Interviewer: The target is bacterial large ribosomal subunit protein uL11: MAKKITRTMKIMAMGGAASPAKLGQKLGPYGIGAKFCQDFNAKTGDRRDELVPCVLTIYEDKTFEIVLKTSPVTYLLKKATGIEKGSSGKTAVAHISKDEVKKIAEYKLPDLNVDSLDAAIRSVEGTAKSMGIIVD

The starting nanobody, numbered sequentially, is: QVQLVESGGGLVQAGGSLRLSCGASGTSFKVNIFGWYRQASGKQRELVASISILGFTNYADSVKGRFTISRDNAKNTVYLQMNSLKPEDTAVYYCKASLSRRSSLYAYWGQGTQVTVSS

Here is the predicted structure of the unmutated complex.
Amino acid sequence: MAKKITRTMKIMAMGGAASPAKLGQKLGPYGIGAKFCQDFNAKTGDRRDELVPCVLTIYEDKTFEIVLKTSPVTYLLKKATGIEKGSSGKTAVAHISKDEVKKIAEYKLPDLNVDSLDAAIRSVEGTAKSMGIIVD
Amino acid sequence: QVQLVESGGGLVQAGGSLRLSCGASGTSFKVNIFGWYRQASGKQRELVASISILGFTNYADSVKGRFTISRDNAKNTVYLQMNSLKPEDTAVYYCKASLSRRSSLYAYWGQGTQVTVSS
């Protein structure tokens, strides 16, 4: 018999570094905070330098499933360039090399709706441009 | 179907070296994250080292300075150079490859290769 879903939500945490202290407000109502952190950290210990999104499905019996996701392009661009905030003043200008863009494009290629690495590169460059990042 | 094939394990004297390799086949995409894990008899499997396609590495504290992880993206292959081996390094070593599909990461595991370090 299929378990009844209580909630589906998205959680983002650095790999290996989910903590009940940081997630208590989101997960406290469901009573799974400690178990979630243990499972997430066990599964993401090899991603400690990444922001790891996941989809969390919580069932009525207090069990849950997680689906780990790749890091967003915007996060990877911020990490590569060191920028940390958006356009409130439009004063943040940063540069990223073509080699770094290619690495991000290779990371995201299976996830992008494109048919070539060159198309993936153009997609990443477009996102960089929208964030005020110059590709050179 | 993605398959991982480990090689390079064996018996070695303490202080010696081994190089493990693991090739991923059955995909046209490069592996996002390779990892080497080990499981000693009666213990839980533990991360030894990992390397992402972006070049970031992680190492267990117990192997830092002695082990080096590297990858060859053209061959979709990961390596673990293990130097200054100790009897405590004796374990079955497993290759893990994480591959993306539609933004979800899926893990694939090799069958493991035995490393035995004699005193």

Designer: None of these binders has been made or tested; all structures and binding effects are predictions.

Interviewer: Binder F29 rests on target P110, binder L54 on target K103, I104 and Y107, and binder S104 hydrogen-bonds to target K69. True or false: F29->Q, L54->Y and S104->W together favor binding.

Designer: False; they are predicted to disfavor it strongly. The mutant has no reliable placement on the target, so contacts cannot explain the loss.

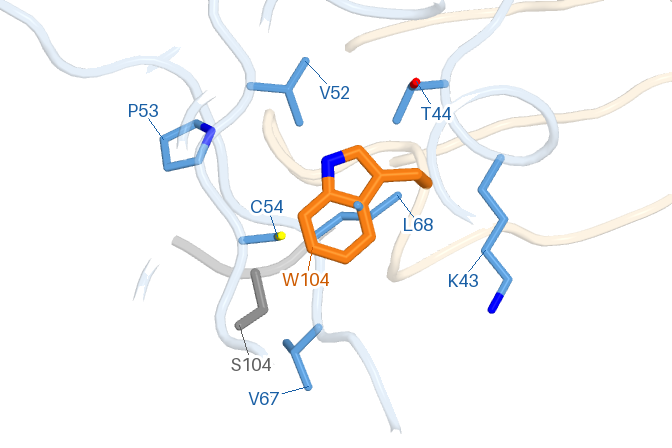
S104->W is overlaid on the earlier pose near target V67 and L68, with the old side chain gray, the new orange and target residues blue. Only one of the repeated predictions is pictured each time, with dashes for its possible hydrogen bonds; only those that persist from model to model count as bonds in the text.

Interviewer: Binder Y59 has no steady contact, while binder S100 touches target P110 and hydrogen-bonds to D111. Rate Y59->W and S100->E, plus S104->D beside target K69: helps, hurts or neutral?

Designer: Hurts badly in the prediction, with no dependable pose. Two new negative charges near target D111 might be repelled, but no mutation is isolated.

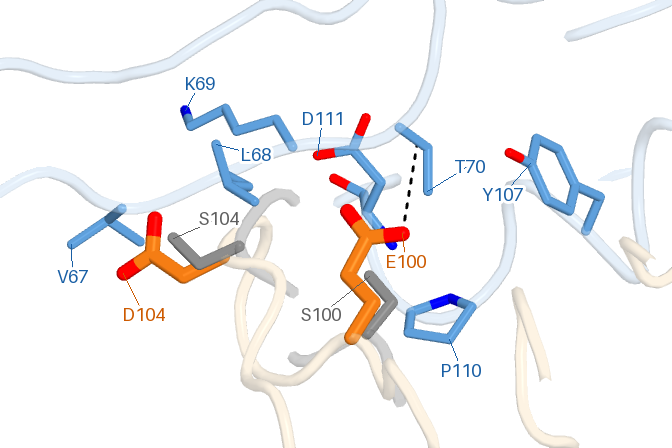
S100->E and S104->D are shown with target K69, P110 and D111.

Interviewer: Binder F56 lies against target D49 and K79. Is F56->W harmful or helpful, combined with L54->I at the target's I104 patch and S104->A beside its K69?

Designer: Helpful, the prediction says, making this the best design so far. Binder I54 keeps target I104 and Y107, and binder W56 meets target L76 and K79. Binder A104 makes little contact and S103 loses its contacts, while binder K96 gains a hydrogen bond to target K43's backbone. The larger ring may cover more nonpolar surface, though the credit belongs to the set.

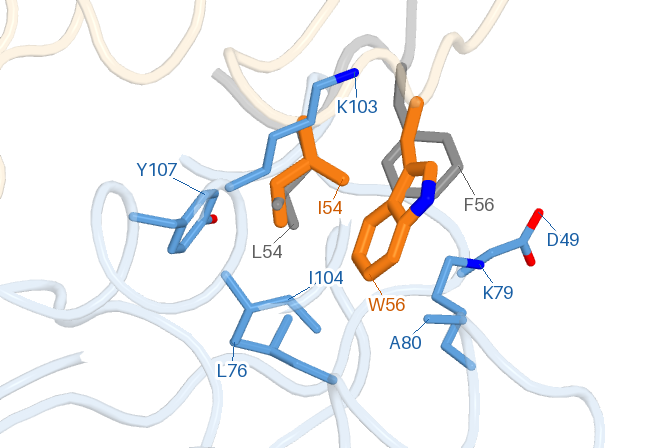
L54->I and F56->W are shown with target L76, K79, I104 and Y107.

Interviewer: Binder N58 grazes the target's D46 to D49 loop, and binder S98 grazes target D46. Binder L105 touches target T70 and pairs backbones with L68. With N58->S, S98->F and L105->V, is binding tighter or looser?

Designer: Far looser than the best design so far, as modelled. No trustworthy pose emerges, leaving the cause open.

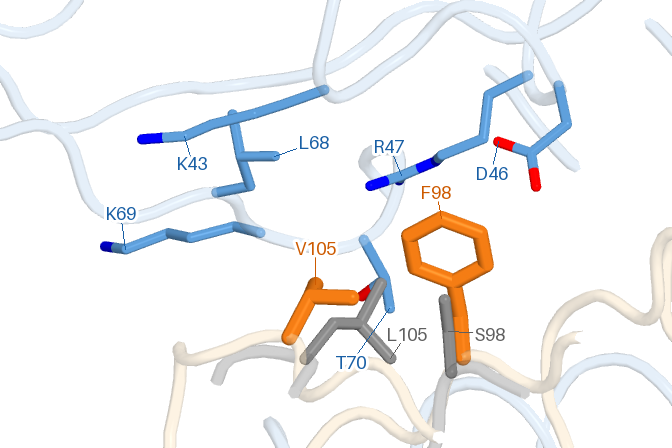
L105->V and S98->F are shown with target D46, L68 and T70.

Interviewer: What happens to affinity with S98->K alone, replacing that serine at the edge of target D46?

Designer: Predicted affinity falls. Binder K98 forms a salt bridge with target D46 and a hydrogen bond to target K43's backbone, but binder K96 loses those same interactions. The new lysine seems merely to displace its neighbor.

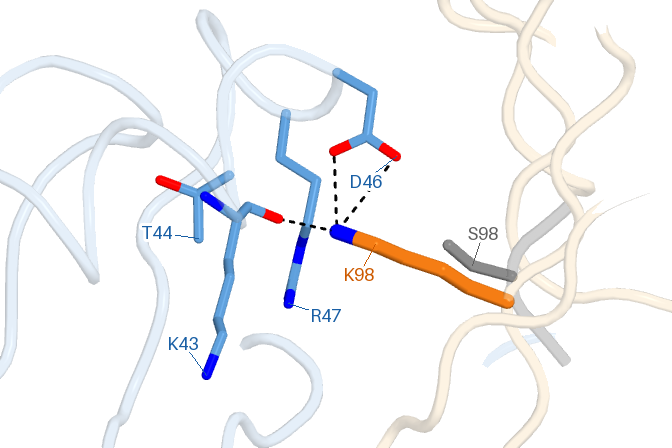
S98->K is shown with target K43 and D46.

Interviewer: Binder I54 touches target I104 and Y107, binder N58 skims the target's D46 loop, and binder L105 meets target L68 and T70. With I54->L, N58->Y and L105->Y, would binding get stronger?

Designer: No, it is expected to weaken greatly. Binder L54 adds target K103, binder Y58 meets target R48, and binder Y105 hydrogen-bonds to target Y107, though binder K96 loses its bond to target K43. The contacts mostly grow, so they do not explain the result.

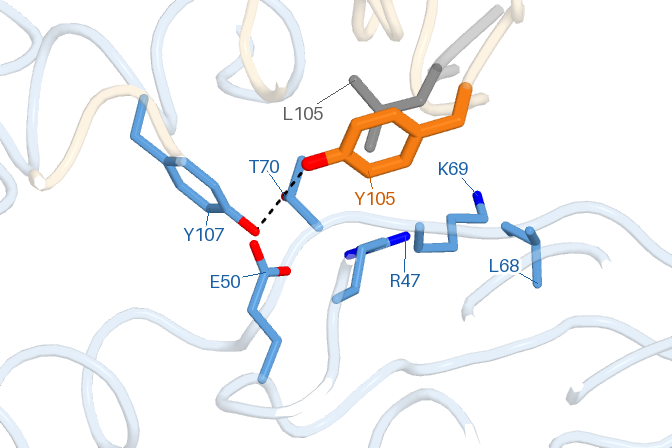
L105->Y is shown with target R47, L68, T70 and Y107.

Interviewer: Binder S52 only brushes target Y107. True or false: S52->N favors binding.

Designer: True, as predicted, and it joins the best design so far. Binder N52 lightly touches target E50, and binder W56 now contacts E50 too. The longer polar side chain may suit this acidic neighbor, although no steady hydrogen bond appears in this mutant.

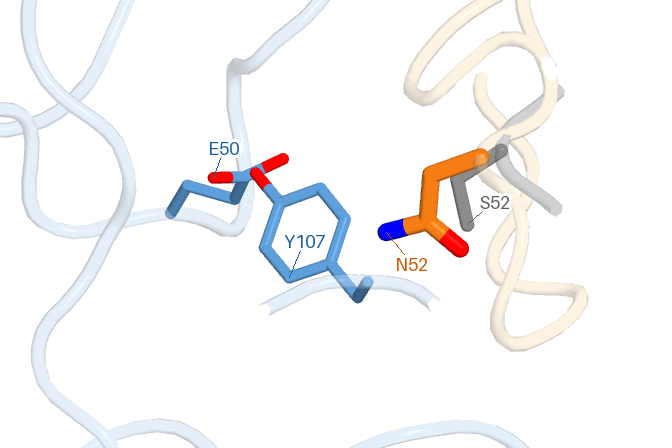
S52->N is shown with target E50 and Y107.

Interviewer: Binder I33 rests on target D46 and R47, binder I54 on the target's I104 patch, and binder S100 meets target P110 and D111. Rate I33->Y, I54->L and S100->F.

Designer: They hurt predicted binding severely. Binder Y33 hydrogen-bonds to target R47, E50 and Y107, and binder F100 spreads onto target L68 through T70 but lacks the D111 bond. Binder L105 loses its backbone pairing, and binder N32 leaves target Y107. The rings may be crowding out existing interactions.

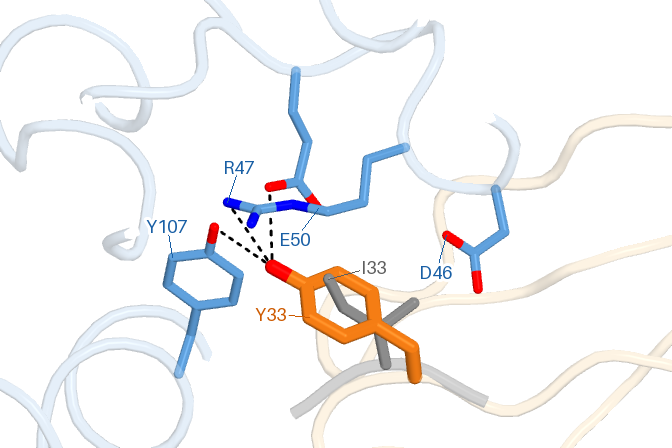
I33->Y is shown with target R47, E50 and Y107.

Interviewer: Binder I53 lies on target E106 and Y107, binder I33 on target D46 and R47, and binder L105 along target L68 to T70. Are I33->L, I53->T and L105->I harmful or helpful?

Designer: Harmful, going by the prediction. Binder L33 and I105 largely keep their partners, but binder T53 scarcely reaches the target and binder N32 loses target Y107. Poorer coverage of that helix may contribute.

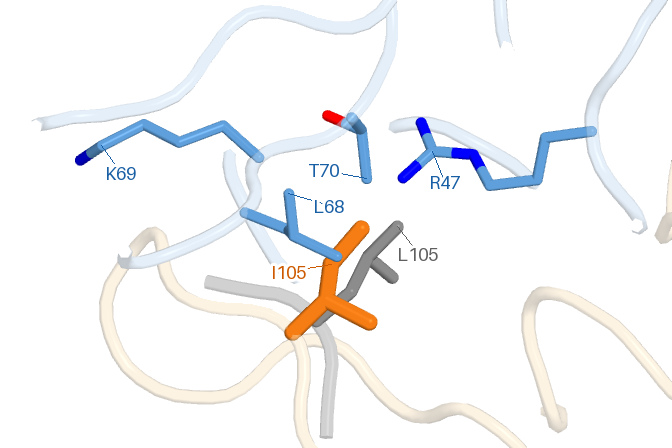
L105->I is shown with target L68, K69 and T70.

Interviewer: Binder N32 hydrogen-bonds to target Y107's backbone, binder I54 covers target K103, I104 and Y107, and binder S103's backbone bonds to target K69 and D111. Does a mutant with N32->H, I54->Y and S103->R bind more tightly or more loosely?

Designer: Much more loosely, as computed. Binder H32 keeps the bond and adds contacts, but binder Y54 loses target Y107, and binder R103 bonds only to target D111's backbone. Tyrosine may be too bulky at 54, though it is not tried alone.

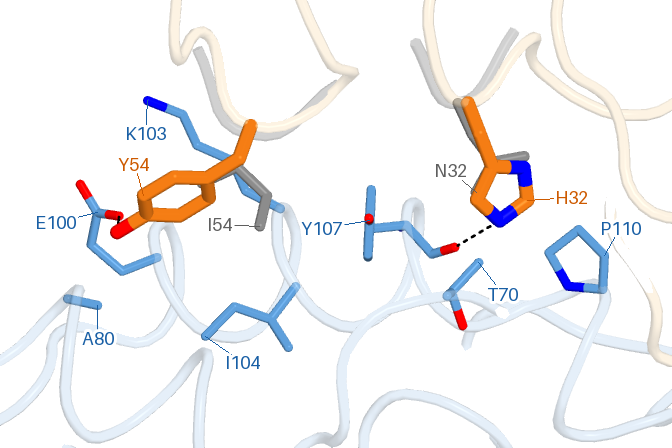
I54->Y and N32->H are shown with target K103, I104, Y107 and P110.

Interviewer: Binder F29 touches target P110, binder T57 grazes target D49, and binder N58 leans on target R48. What happens to affinity with F29->P, T57->R and N58->V?

Designer: Modelled affinity holds steady, and the mutations are not kept. Binder P29 and R57 have no lasting contact, and V58 makes very little. The lost contacts may be dispensable, unless opposing effects cancel.

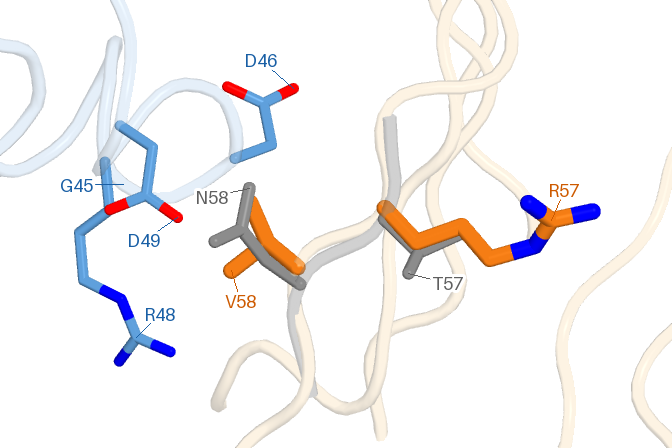
N58->V and T57->R are shown with target D46, R48 and D49.

Interviewer: Binder I33 sits against target D46 and R47. If the binder carried I33->D, would binding get stronger?

Designer: No, it is predicted to weaken sharply. Binder D33 forms a salt bridge with target R47 but lies close to target E50, and binder I54 loses target Y107. Charge repulsion and lost nonpolar contact probably outweigh the bridge.

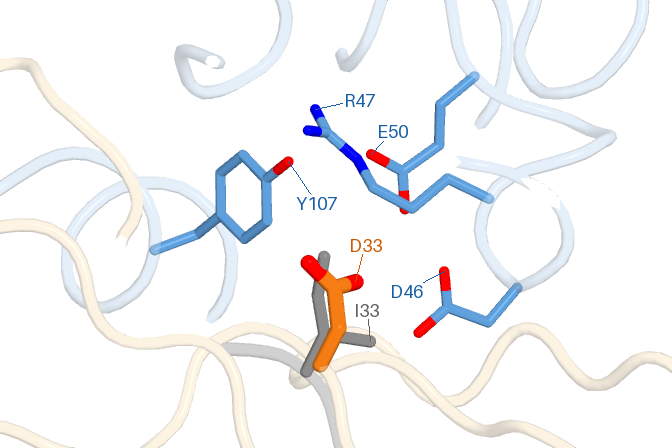
I33->D is shown with target D46, R47 and E50.

Interviewer: Binder I53 contacts target E106 and Y107. True or false: I53->L favors binding.

Designer: True in the prediction, so this becomes the best design so far. Binder L53 keeps the same partners, while binder N52 hydrogen-bonds to target E50, binder I54 reaches target L76, and binder W56 reaches target D49. Leucine's different branching may let the whole loop settle better.

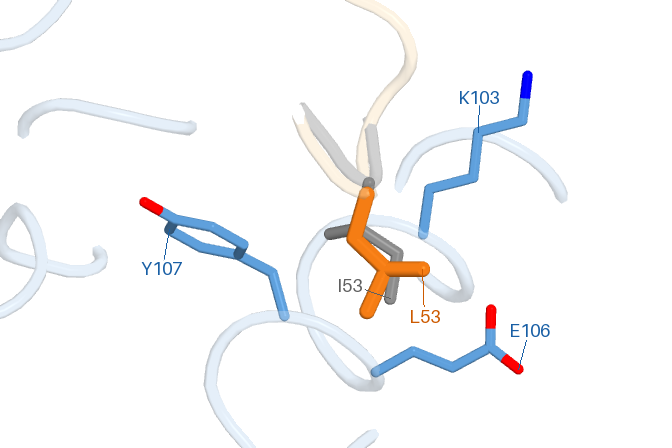
I53->L is shown with target K103, E106 and Y107.

Interviewer: Binder Y59 now hydrogen-bonds through its backbone to target R48. Rate Y59->F.

Designer: Neutral for predicted binding, so tyrosine stays. Binder F59 has no steady target contact, suggesting that neither the hydroxyl nor that backbone bond matters much.

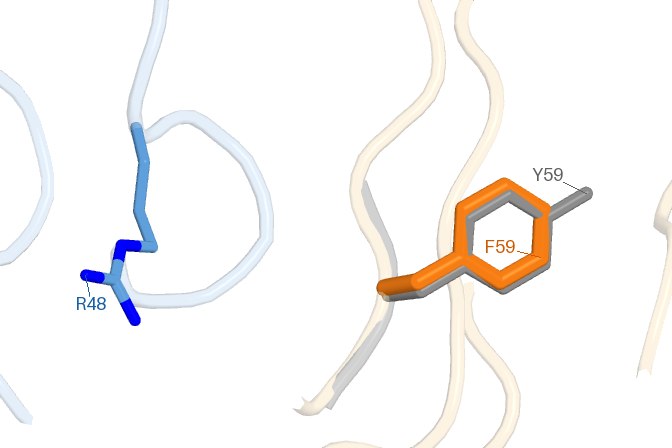
Y59->F is shown with target R48.

Interviewer: Binder L105 nestles against target R47 and L68, pairing backbones with the latter. Is L105->G harmful or helpful?

Designer: Very harmful, as modelled. Binder G105 has no steady contact, and hydrogen bonds from binder Y37, N52 and K96 to target D46, E50 and K43, respectively, disappear. Leucine probably anchors the loop, whereas glycine removes the side chain and adds flexibility.

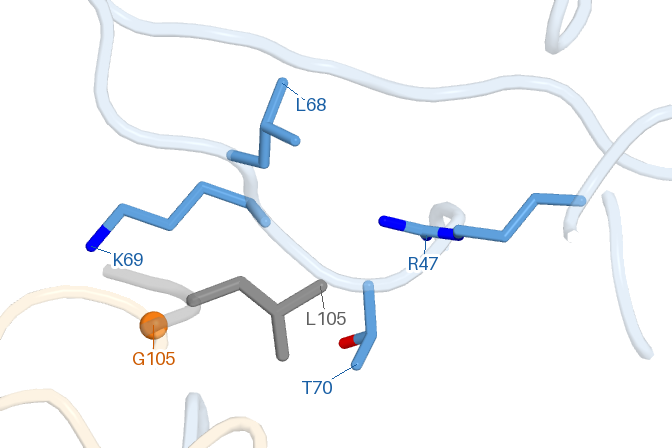
L105->G is shown with target R47 and L68.

Interviewer: Binder L53 rests on target E106 and Y107. Does L53->E make binding tighter or looser?

Designer: Looser, by prediction. Binder E53 touches the same residues but brings a negative charge close to target E106, which likely repels it.

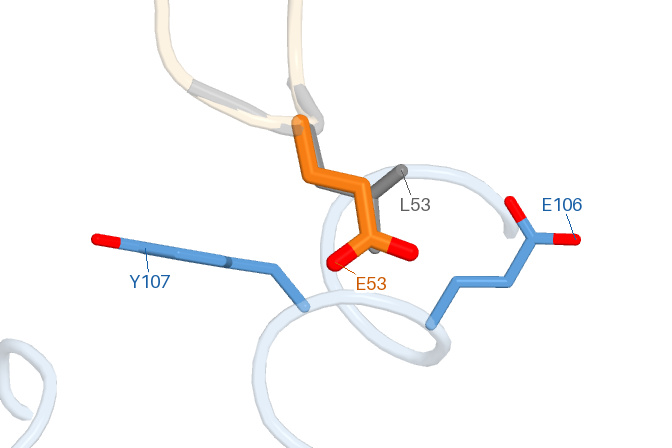
L53->E is shown with target E106 and Y107.

Interviewer: Which design is best overall?

Designer: The one carrying S52->N, I53->L, L54->I, F56->W and S104->A, predicted to bind far better than the start: QVQLVESGGGLVQAGGSLRLSCGASGTSFKVNIFGWYRQASGKQRELVASINLIGWTNYADSVKGRFTISRDNAKNTVYLQMNSLKPEDTAVYYCKASLSRRSALYAYWGQGTQVTVSS

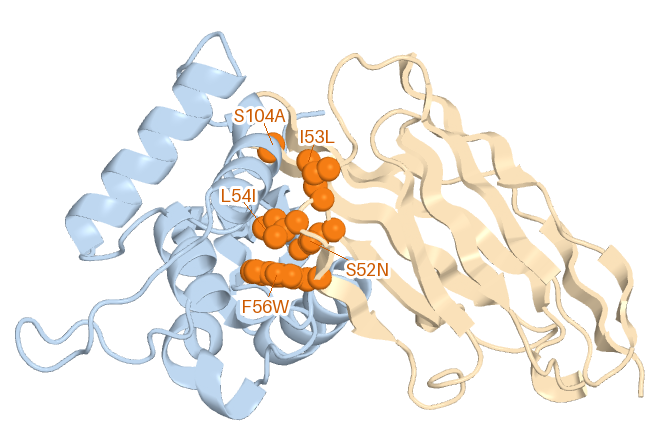
The final complex shows the target in pale blue and the binder in pale orange, with changed side chains as orange spheres.

Interviewer: What does this target want from a binder?

Designer: The predictions favor nonpolar coverage of its helices: binder L53 on target E106 and Y107, binder I54 among target L76, K103, I104 and Y107, and binder W56 on target L76 and K79. Of those, only L53 is supported by single mutations; the other two arrive together with a small alanine at binder 104.

Around the target's D46 to E50 loop, they favor nonpolar binder I33, binder N52 hydrogen-bonding to target E50, and binder Y37, S50 and K96 holding target D46. Binder L105 appears to anchor against target L68, while binder N32 bonds to target Y107 and binder S100 and S103 to target D111. Binder positions 29 and 57 to 59 look more tolerant, at least of some substitutions.

The predictions disfavor acids at binder 33 or 53, a competing lysine at 98 and glycine at 105. Mutants with aromatic rings at binder 33, 54, 98, 100, 104 or 105 also fare poorly, though always alongside other mutations. Extra contacts alone do not ensure better predicted binding, especially when they displace existing ones.